Side-chain replacements in a minibinder for an actinomycete regulator

The target is a predicted transcriptional regulator from Actinomycetes.

Target sequence: MRTAPSVTPALSPHDTHEHHDHPEVGPAHRDLIAQVLDTWSLQVLAELCDRPSRFNELRRAIPAVTQKSLTATLRRLERNGVVAREVVATRPVAVRYSITPLGKTFREPVDALLAWTTAHMADVEQAREAFDDATDAEHDVR

Starting binder sequence: SKKYEYFRKVFKKIGKFFESKGNYKLAKIAYDALKYVEENPKQDTDEVINDFYQLADPAIDDFDFNVQ

Here is the predicted structure of the unmutated complex.
Amino acid sequence: MRTAPSVTPALSPHDTHEHHDHPEVGPAHRDLIAQVLDTWSLQVLAELCDRPSRFNELRRAIPAVTQKSLTATLRRLERNGVVAREVVATRPVAVRYSITPLGKTFREPVDALLAWTTAHMADVEQAREAFDDATDAEHDVR
Amino acid sequence: SKKYEYFRKVFKKIGKFFESKGNYKLAKIAYDALKYVEENPKQDTDEVINDFYQLADPAIDDFDFNVQ
């Protein structure tokens, strides 16, 4: 009287029912996520999705970033194939960054993350305040 | 201006730095930038510095931008 196990009809283009369809969270995946989701990467990618940009255009669009941090971010994104660097002139020298075809495929997950933050920032701030208030009350009891 | 004098000193040294390393392409680009800015006083020198840095990265990592 036990129900029969369920078998999916699509085996070839999908993971089999023997393997769970959970996202992989191995060391390589964590490293990639950390590199493309760091402090400045999302803002740089957002700017480059709108238009190719020179270094100083990116600095002006991201006022808090230092030259050193932006350079490191661009190098990292270039190394991961998400951003391309192009020399567009040499008199005077001009370098332009653009999103690659690979980088464009990352736009959808990045946009989803940003939309989540926009939709839920108030809930997060409320949770932070409750946590901080409870923590401060513990310290003040001394 | 003080920005122009800093630029001029830095880019002369950048040209010599890359010459000493045998990178004559980057040396030429640095010297061309120096000449261009001299001929075009309204050019934003910080933009040229930063774009050159991006072009020459990482080969420029050992260069001392302090030109005292």
């Amino acid at each position: 009287m036990r129900t029969a196990p369920s078998v999916t009809p699509a085996l070839s283009p999908h993971d089999t029912h023997e393997h769970h369809d959970h996202p992989e969270v191995g060391p390589a995946h964590r490293d990639l996520i950390a590199q493309v989701l760091d402090t400045w990467s999302l803002q740089v990618l957002a700017e480059l999705c709108d238009r190719p940009s020179r270094f100083n255009e990116l600095r002006r669009a991201i006022p808090a970033v230092t030259q050193k941090s932006l350079t490191a971010t661009l190098r990292r994104l270039e190394r991961n194939g998400v951003v391309a660097r192009e020399v567009v002139a040499t008199r005077p020298v001009a370098v332009r960054y653009s999103i690659t075809p690979l980088g464009k495929t990352f736009r959808e997950p990045v946009d989803a993350l940003l939309a989540w933050t926009t939709a839920h920032m108030a809930d997060v701030e409320q949770a932070r305040e409750a946590f901080d208030d409870a923590t401060d009350a513990e310290h003040d009891v001394r | 201006s003080k920005k122009y004098e800093y630029f001029r000193k830095v880019f002369k040294k950048i040209g010599k730095f890359f010459e000493s390393k045998g990178n004559y392409k980057l040396a030429k680009i640095a010297y061309d930038a120096l000449k261009y800015v001299e001929e075009n006083p309204k050019q934003d020198t910080d933009e040229v510095i930063n774009d050159f840095y991006q072009l020459a990265d990482p080969a420029i990592d050992d260069f001392d931008f302090n030109v005292q």

All structures and effects on binding described here are computed predictions, not laboratory measurements.

1. Q: What does D to G at position 57 do to the starting binder? A: The mutant comes out ahead in the prediction and becomes the parent sequence. This loop residue trades a salt bridge with target R75 for a backbone hydrogen bond to it, a fit that glycine's flexibility may allow.

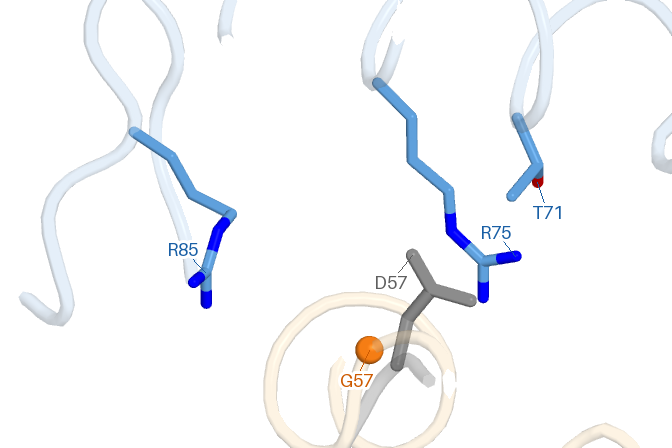
D to G at position 57, with the old side chain gray, the new residue orange, and target T71, R75 and R85 blue. The close-ups each come from a single predicted structure, whose polar contacts are dashed; a bond that most other predictions lack is treated as absent in the text.

2. Q: How do Q to L at position 43 and Q to Y at position 54 fare? A: They come out far behind in the prediction. In the parent sequence, loop residue Q43 only grazes the target, whereas Q54 in helix 3 hydrogen-bonds to target T71 and Y97. The mutant cannot be placed reliably, perhaps because tyrosine is too bulky there.

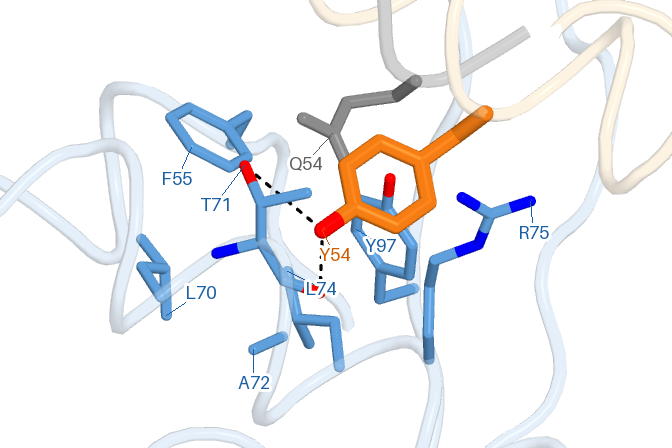
Q to Y at position 54, with target F55, T71 and Y97.

3. Q: What about K to D at position 42 with Q to M at position 54? A: The prediction puts this mutant behind. Loop position 42 has no lasting target contact either way. Methionine rests against target F55, T71, L74 and Y97 but lacks glutamine's hydrogen bonds, a plausible cost.

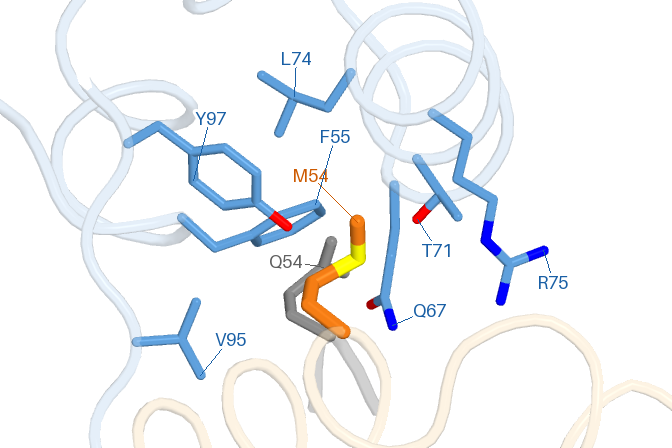
Q to M at position 54, with target F55, T71, L74 and Y97.

4. Q: What follows from D to S at position 51 and F to W at position 52? A: The pair falls far behind in the prediction. In the parent's helix 3, D51 forms a salt bridge with target R54 and a hydrogen bond to the target V95 backbone, while F52 touches target V93. The mutant has no dependable placement, and either replacement could be responsible.

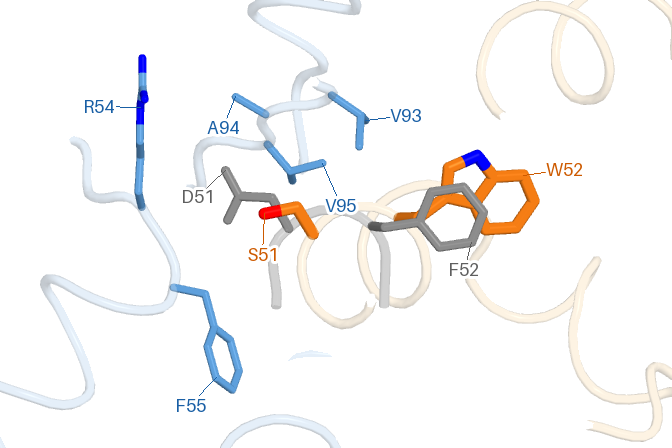
D to S at position 51 and F to W at position 52, with target R54, V93 and V95.

5. Q: And D to H at position 51 alone? A: It comes out far behind in the prediction, with no reliable docked position. Histidine is larger and lacks the negative charge, suggesting that the site beside target R54 and V95 needs a compact acid.

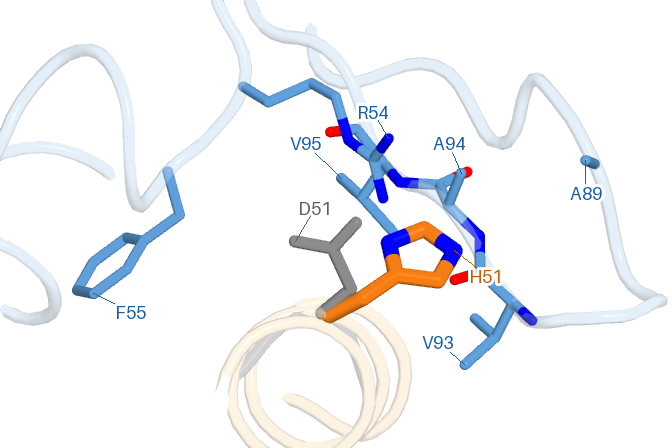
D to H at position 51, laid onto the parent's pose, with target R54, A94 and V95.

6. Q: What comes of K to E at position 35, N to L at position 50 and Q to D at position 68? A: The mutant comes out about level in the prediction and is not kept. E35 in helix 2 gains a salt bridge with target R91. L50 in helix 3 still touches target F55 and N56 and adds Q67, but loses the hydrogen bond to N56. The binder's last residue stays unengaged. Gain and loss may cancel.

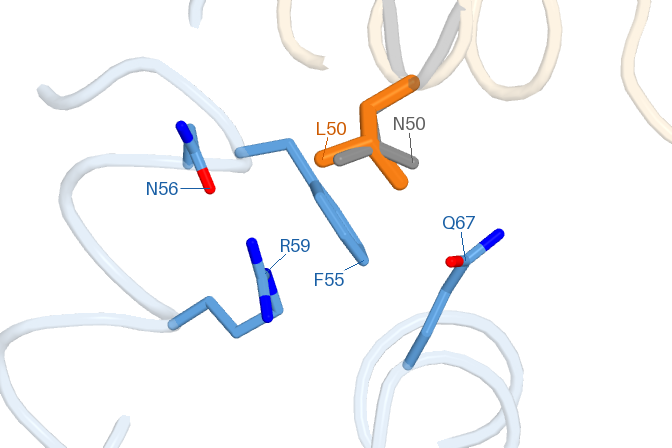
N to L at position 50, with target F55, N56 and Q67.

7. Q: Does D to E at position 32 matter? A: The prediction is essentially unchanged, and the parent sequence stays. Either acid in helix 2 only brushes target R91, though the mutant also loses binder D51's hydrogen bond to target V95.

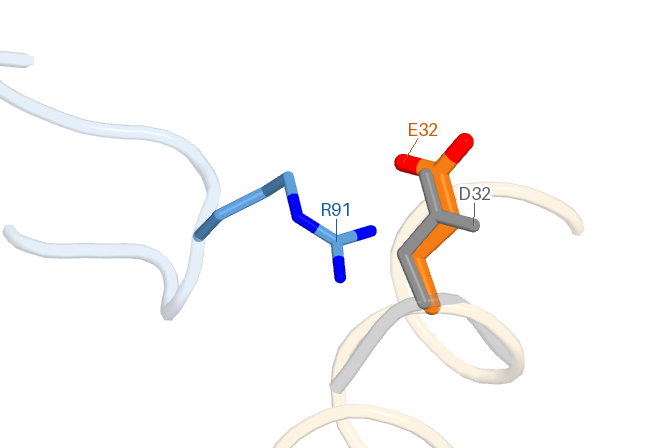
D to E at position 32, with target R91.

8. Q: How does K to W at position 35 fare? A: It comes out behind in the prediction. Neither side chain holds a steady contact with the target, so the contacts do not explain the drop.

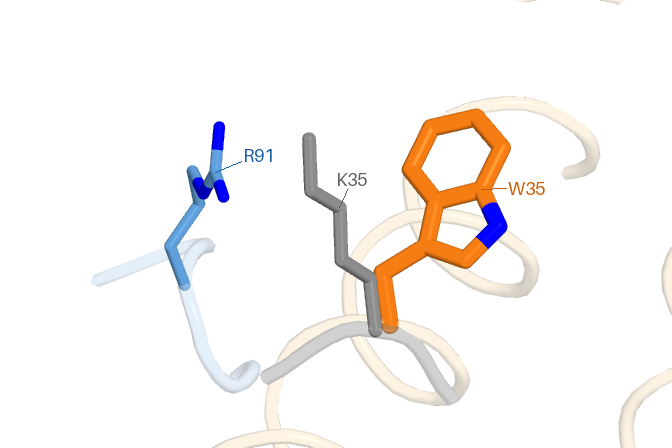
K to W at position 35, with target R91.

9. Q: What about D to G at position 32, Y to I at position 53 and L to Y at position 55? A: Together they come out ahead in the prediction, and all enter the parent sequence. G32 gives up a faint contact with target R91. In helix 3, I53 leaves target T71 and just grazes Q67, while Y55 adds target V95 to its contacts with V87 and V93. Covering more of these valines may help, but no single replacement can be credited.

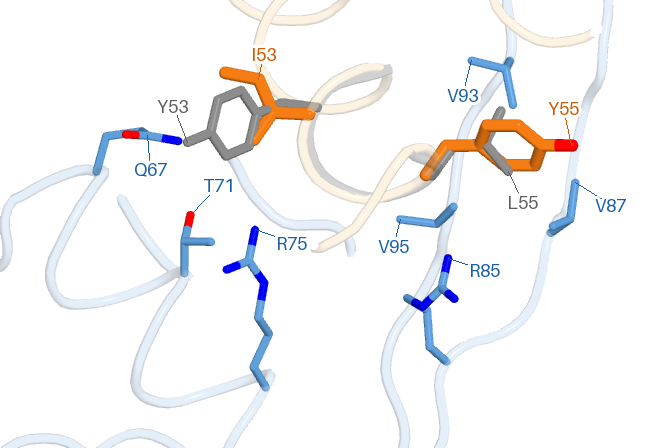
L to Y at position 55 and Y to I at position 53, with target Q67, T71, V87, V93 and V95.

10. Q: What happens with Y to F at position 36, F to Y at position 52 and Q to M at position 54? A: In the prediction, the mutant comes out behind. Both aromatic positions keep their partners, target R91 and P92 for 36 and V93 for 52. The likelier cause is that M54 loses the hydrogen bonds to target T71 and Y97, while binder D51 loses its bond to target V95.

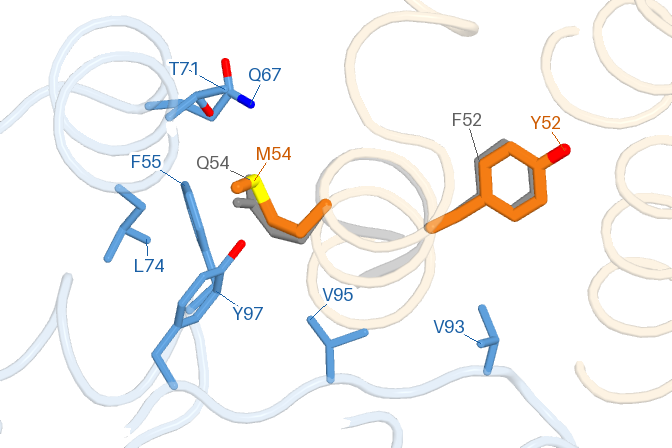
Q to M at position 54 and F to Y at position 52, with target T71, V93 and Y97.

11. Q: How about E to Q at position 47 with Y to L at position 55? A: This is a near tie in the prediction, and neither is kept. Q47 in helix 3 touches target R54 without the former salt bridge. L55 keeps target V87 and V93 but loses V95 and a backbone hydrogen bond to R85. These lost contacts appear dispensable.

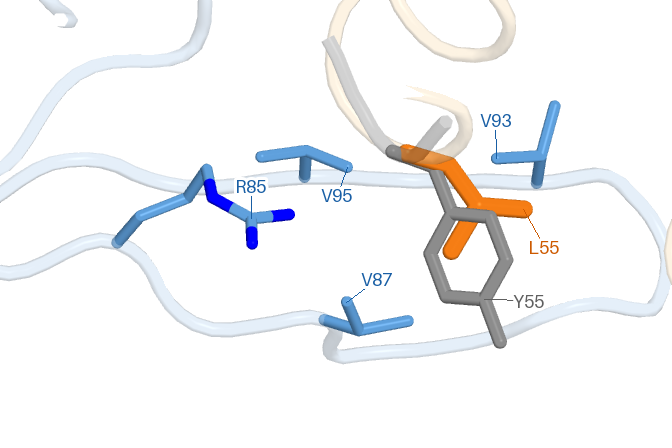
Y to L at position 55, with target R85, V87, V93 and V95.

12. Q: What does D to Y at position 61 do? A: It leaves the mutant behind in the prediction. This loop residue now lies against target R75 without a salt bridge, and binder G57 loses its hydrogen bond to the same arginine. R75 seems to prefer an acidic partner here.

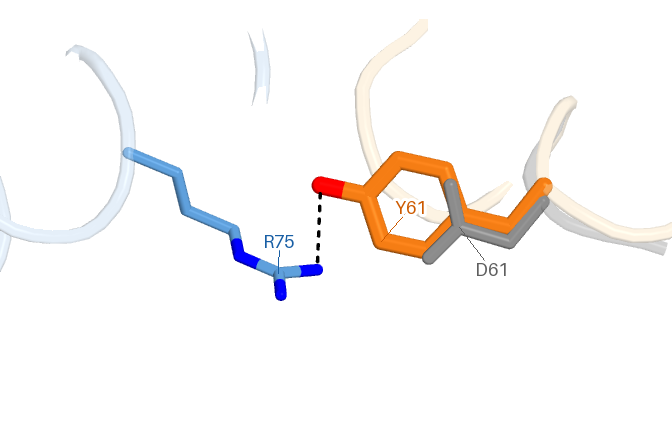
D to Y at position 61, with target R75.

13. Q: What results from I to M at position 29, Y to W at position 36 and Q to N at position 54? A: The prediction places them far behind. Both helix 2 replacements keep their contacts. N54 still hydrogen-bonds to target Y97 but misses T71 and V95, and binder D51 loses its bond to target V95. Asparagine may be too short, though its effect is not isolated.

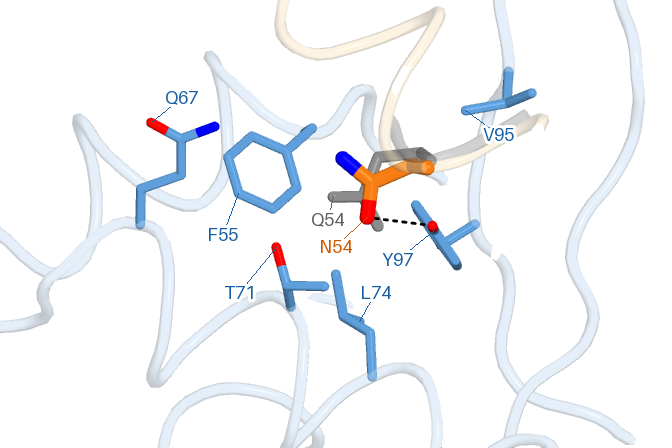
Q to N at position 54, with target T71, V95 and Y97.

14. Q: How do A to N at position 33 and K to E at position 35 fare? A: They come out ahead in the prediction, and both join the parent sequence. Where alanine in helix 2 only skims target P92, N33 nestles against P92 and V93 and hydrogen-bonds to the target backbone at T90 and V93. E35 gains a salt bridge with target R91. That bridge also appears in mutant 6 without a net gain, hinting that N33 matters, but neither replacement is tested alone.

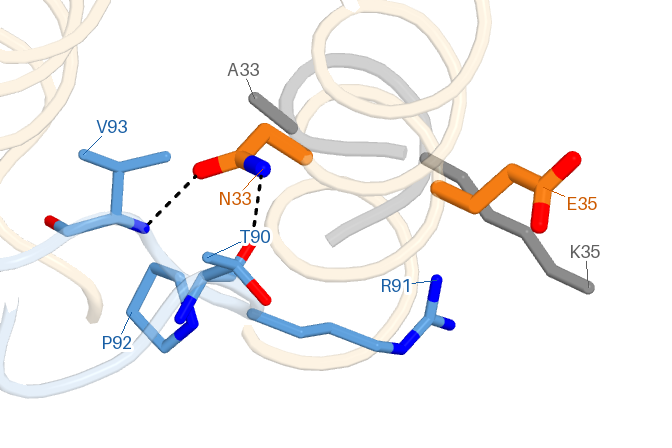
A to N at position 33 and K to E at position 35, with target T90, R91, P92 and V93.

15. Q: What about G to Y at position 32, E to D at position 39 and Q to E at position 54? A: This mutant lands far behind in the prediction. Target R91 loses both a backbone hydrogen bond from binder G32 and a salt bridge from E39 in helix 2. E54 keeps glutamine's hydrogen bonds, but binder D51 loses its bond to target V95. The looser hold on R91 and a new charge beside nonpolar residues could both contribute.

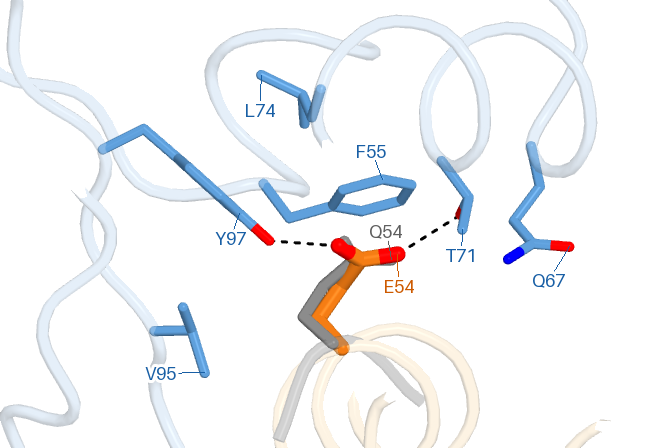
Q to E at position 54, with target F55, T71, V95 and Y97.

16. Q: What does Y to L at position 55 do alone? A: It comes out roughly even in the prediction, so tyrosine stays. Leucine loses target T90 but retains V87 and V93, suggesting that covering these valines is enough.

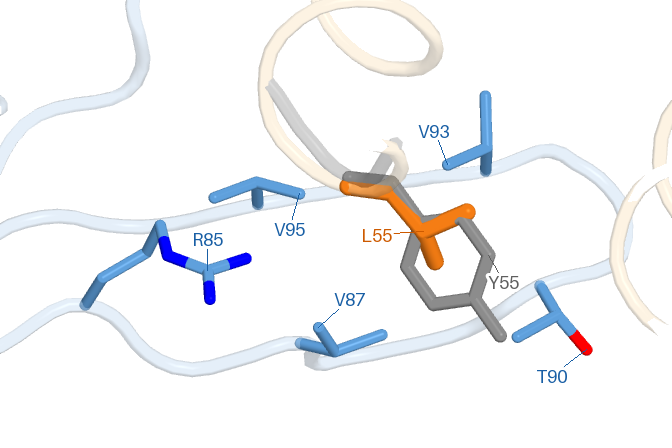
Y to L at position 55, with target V87, T90 and V93.

17. Q: And I to L at position 29? A: The mutant runs about level in the prediction and is not kept. Isoleucine in helix 2 lightly touches target T90 and V93. Leucine settles against T90 while binder Y55 loses that contact, possibly an even trade.

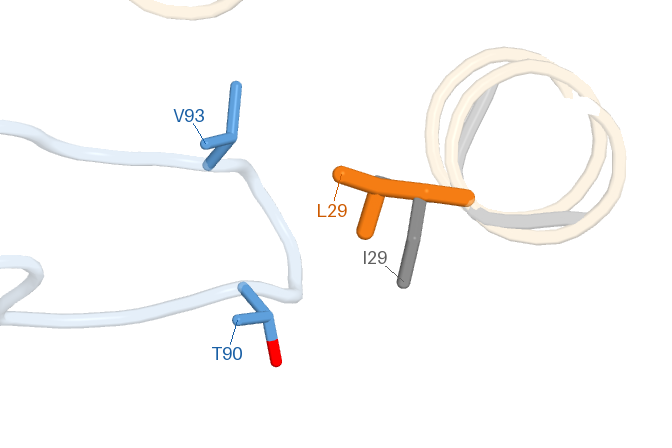
I to L at position 29, with target T90 and V93.

The best design overall is mutant 14, far ahead of the start in the prediction and with a confidently modelled interface. It carries G32, N33, E35, I53, Y55 and G57.

Final binder sequence: SKKYEYFRKVFKKIGKFFESKGNYKLAKIAYGNLEYVEENPKQDTDEVINDFIQYAGPAIDDFDFNVQ

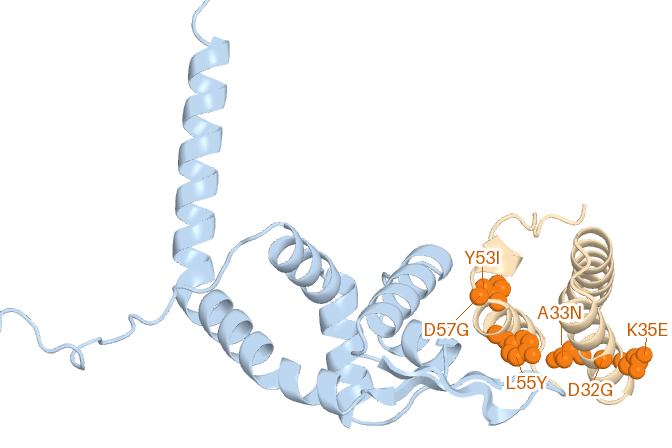
The final complex, with the target pale blue, the binder pale orange and side chains that differ from the start as orange spheres.

The predictions favor a binder anchored by helix 3, with aspartate at 51 meeting target R54 and the V95 backbone, and glutamine at 54 hydrogen-bonding to target T71 and Y97. At binder position 55, either leucine or tyrosine covers target V87 and V93. In the following loop, glycine at 57 and an acid at 61 suit target R75. The favored helix 2 grips the target's loop from T90 to V93, with N33 bonding to its backbone, Y36 lying against it, and G32, E35 and E39 engaging target R91, although their individual shares are unresolved.

The predictions argue against histidine at 51, tyrosine at 61 and tryptophan at 35. They also discourage replacing binder Q54: mutants with tyrosine, methionine, asparagine or glutamate there all come out behind, though each carries other replacements too.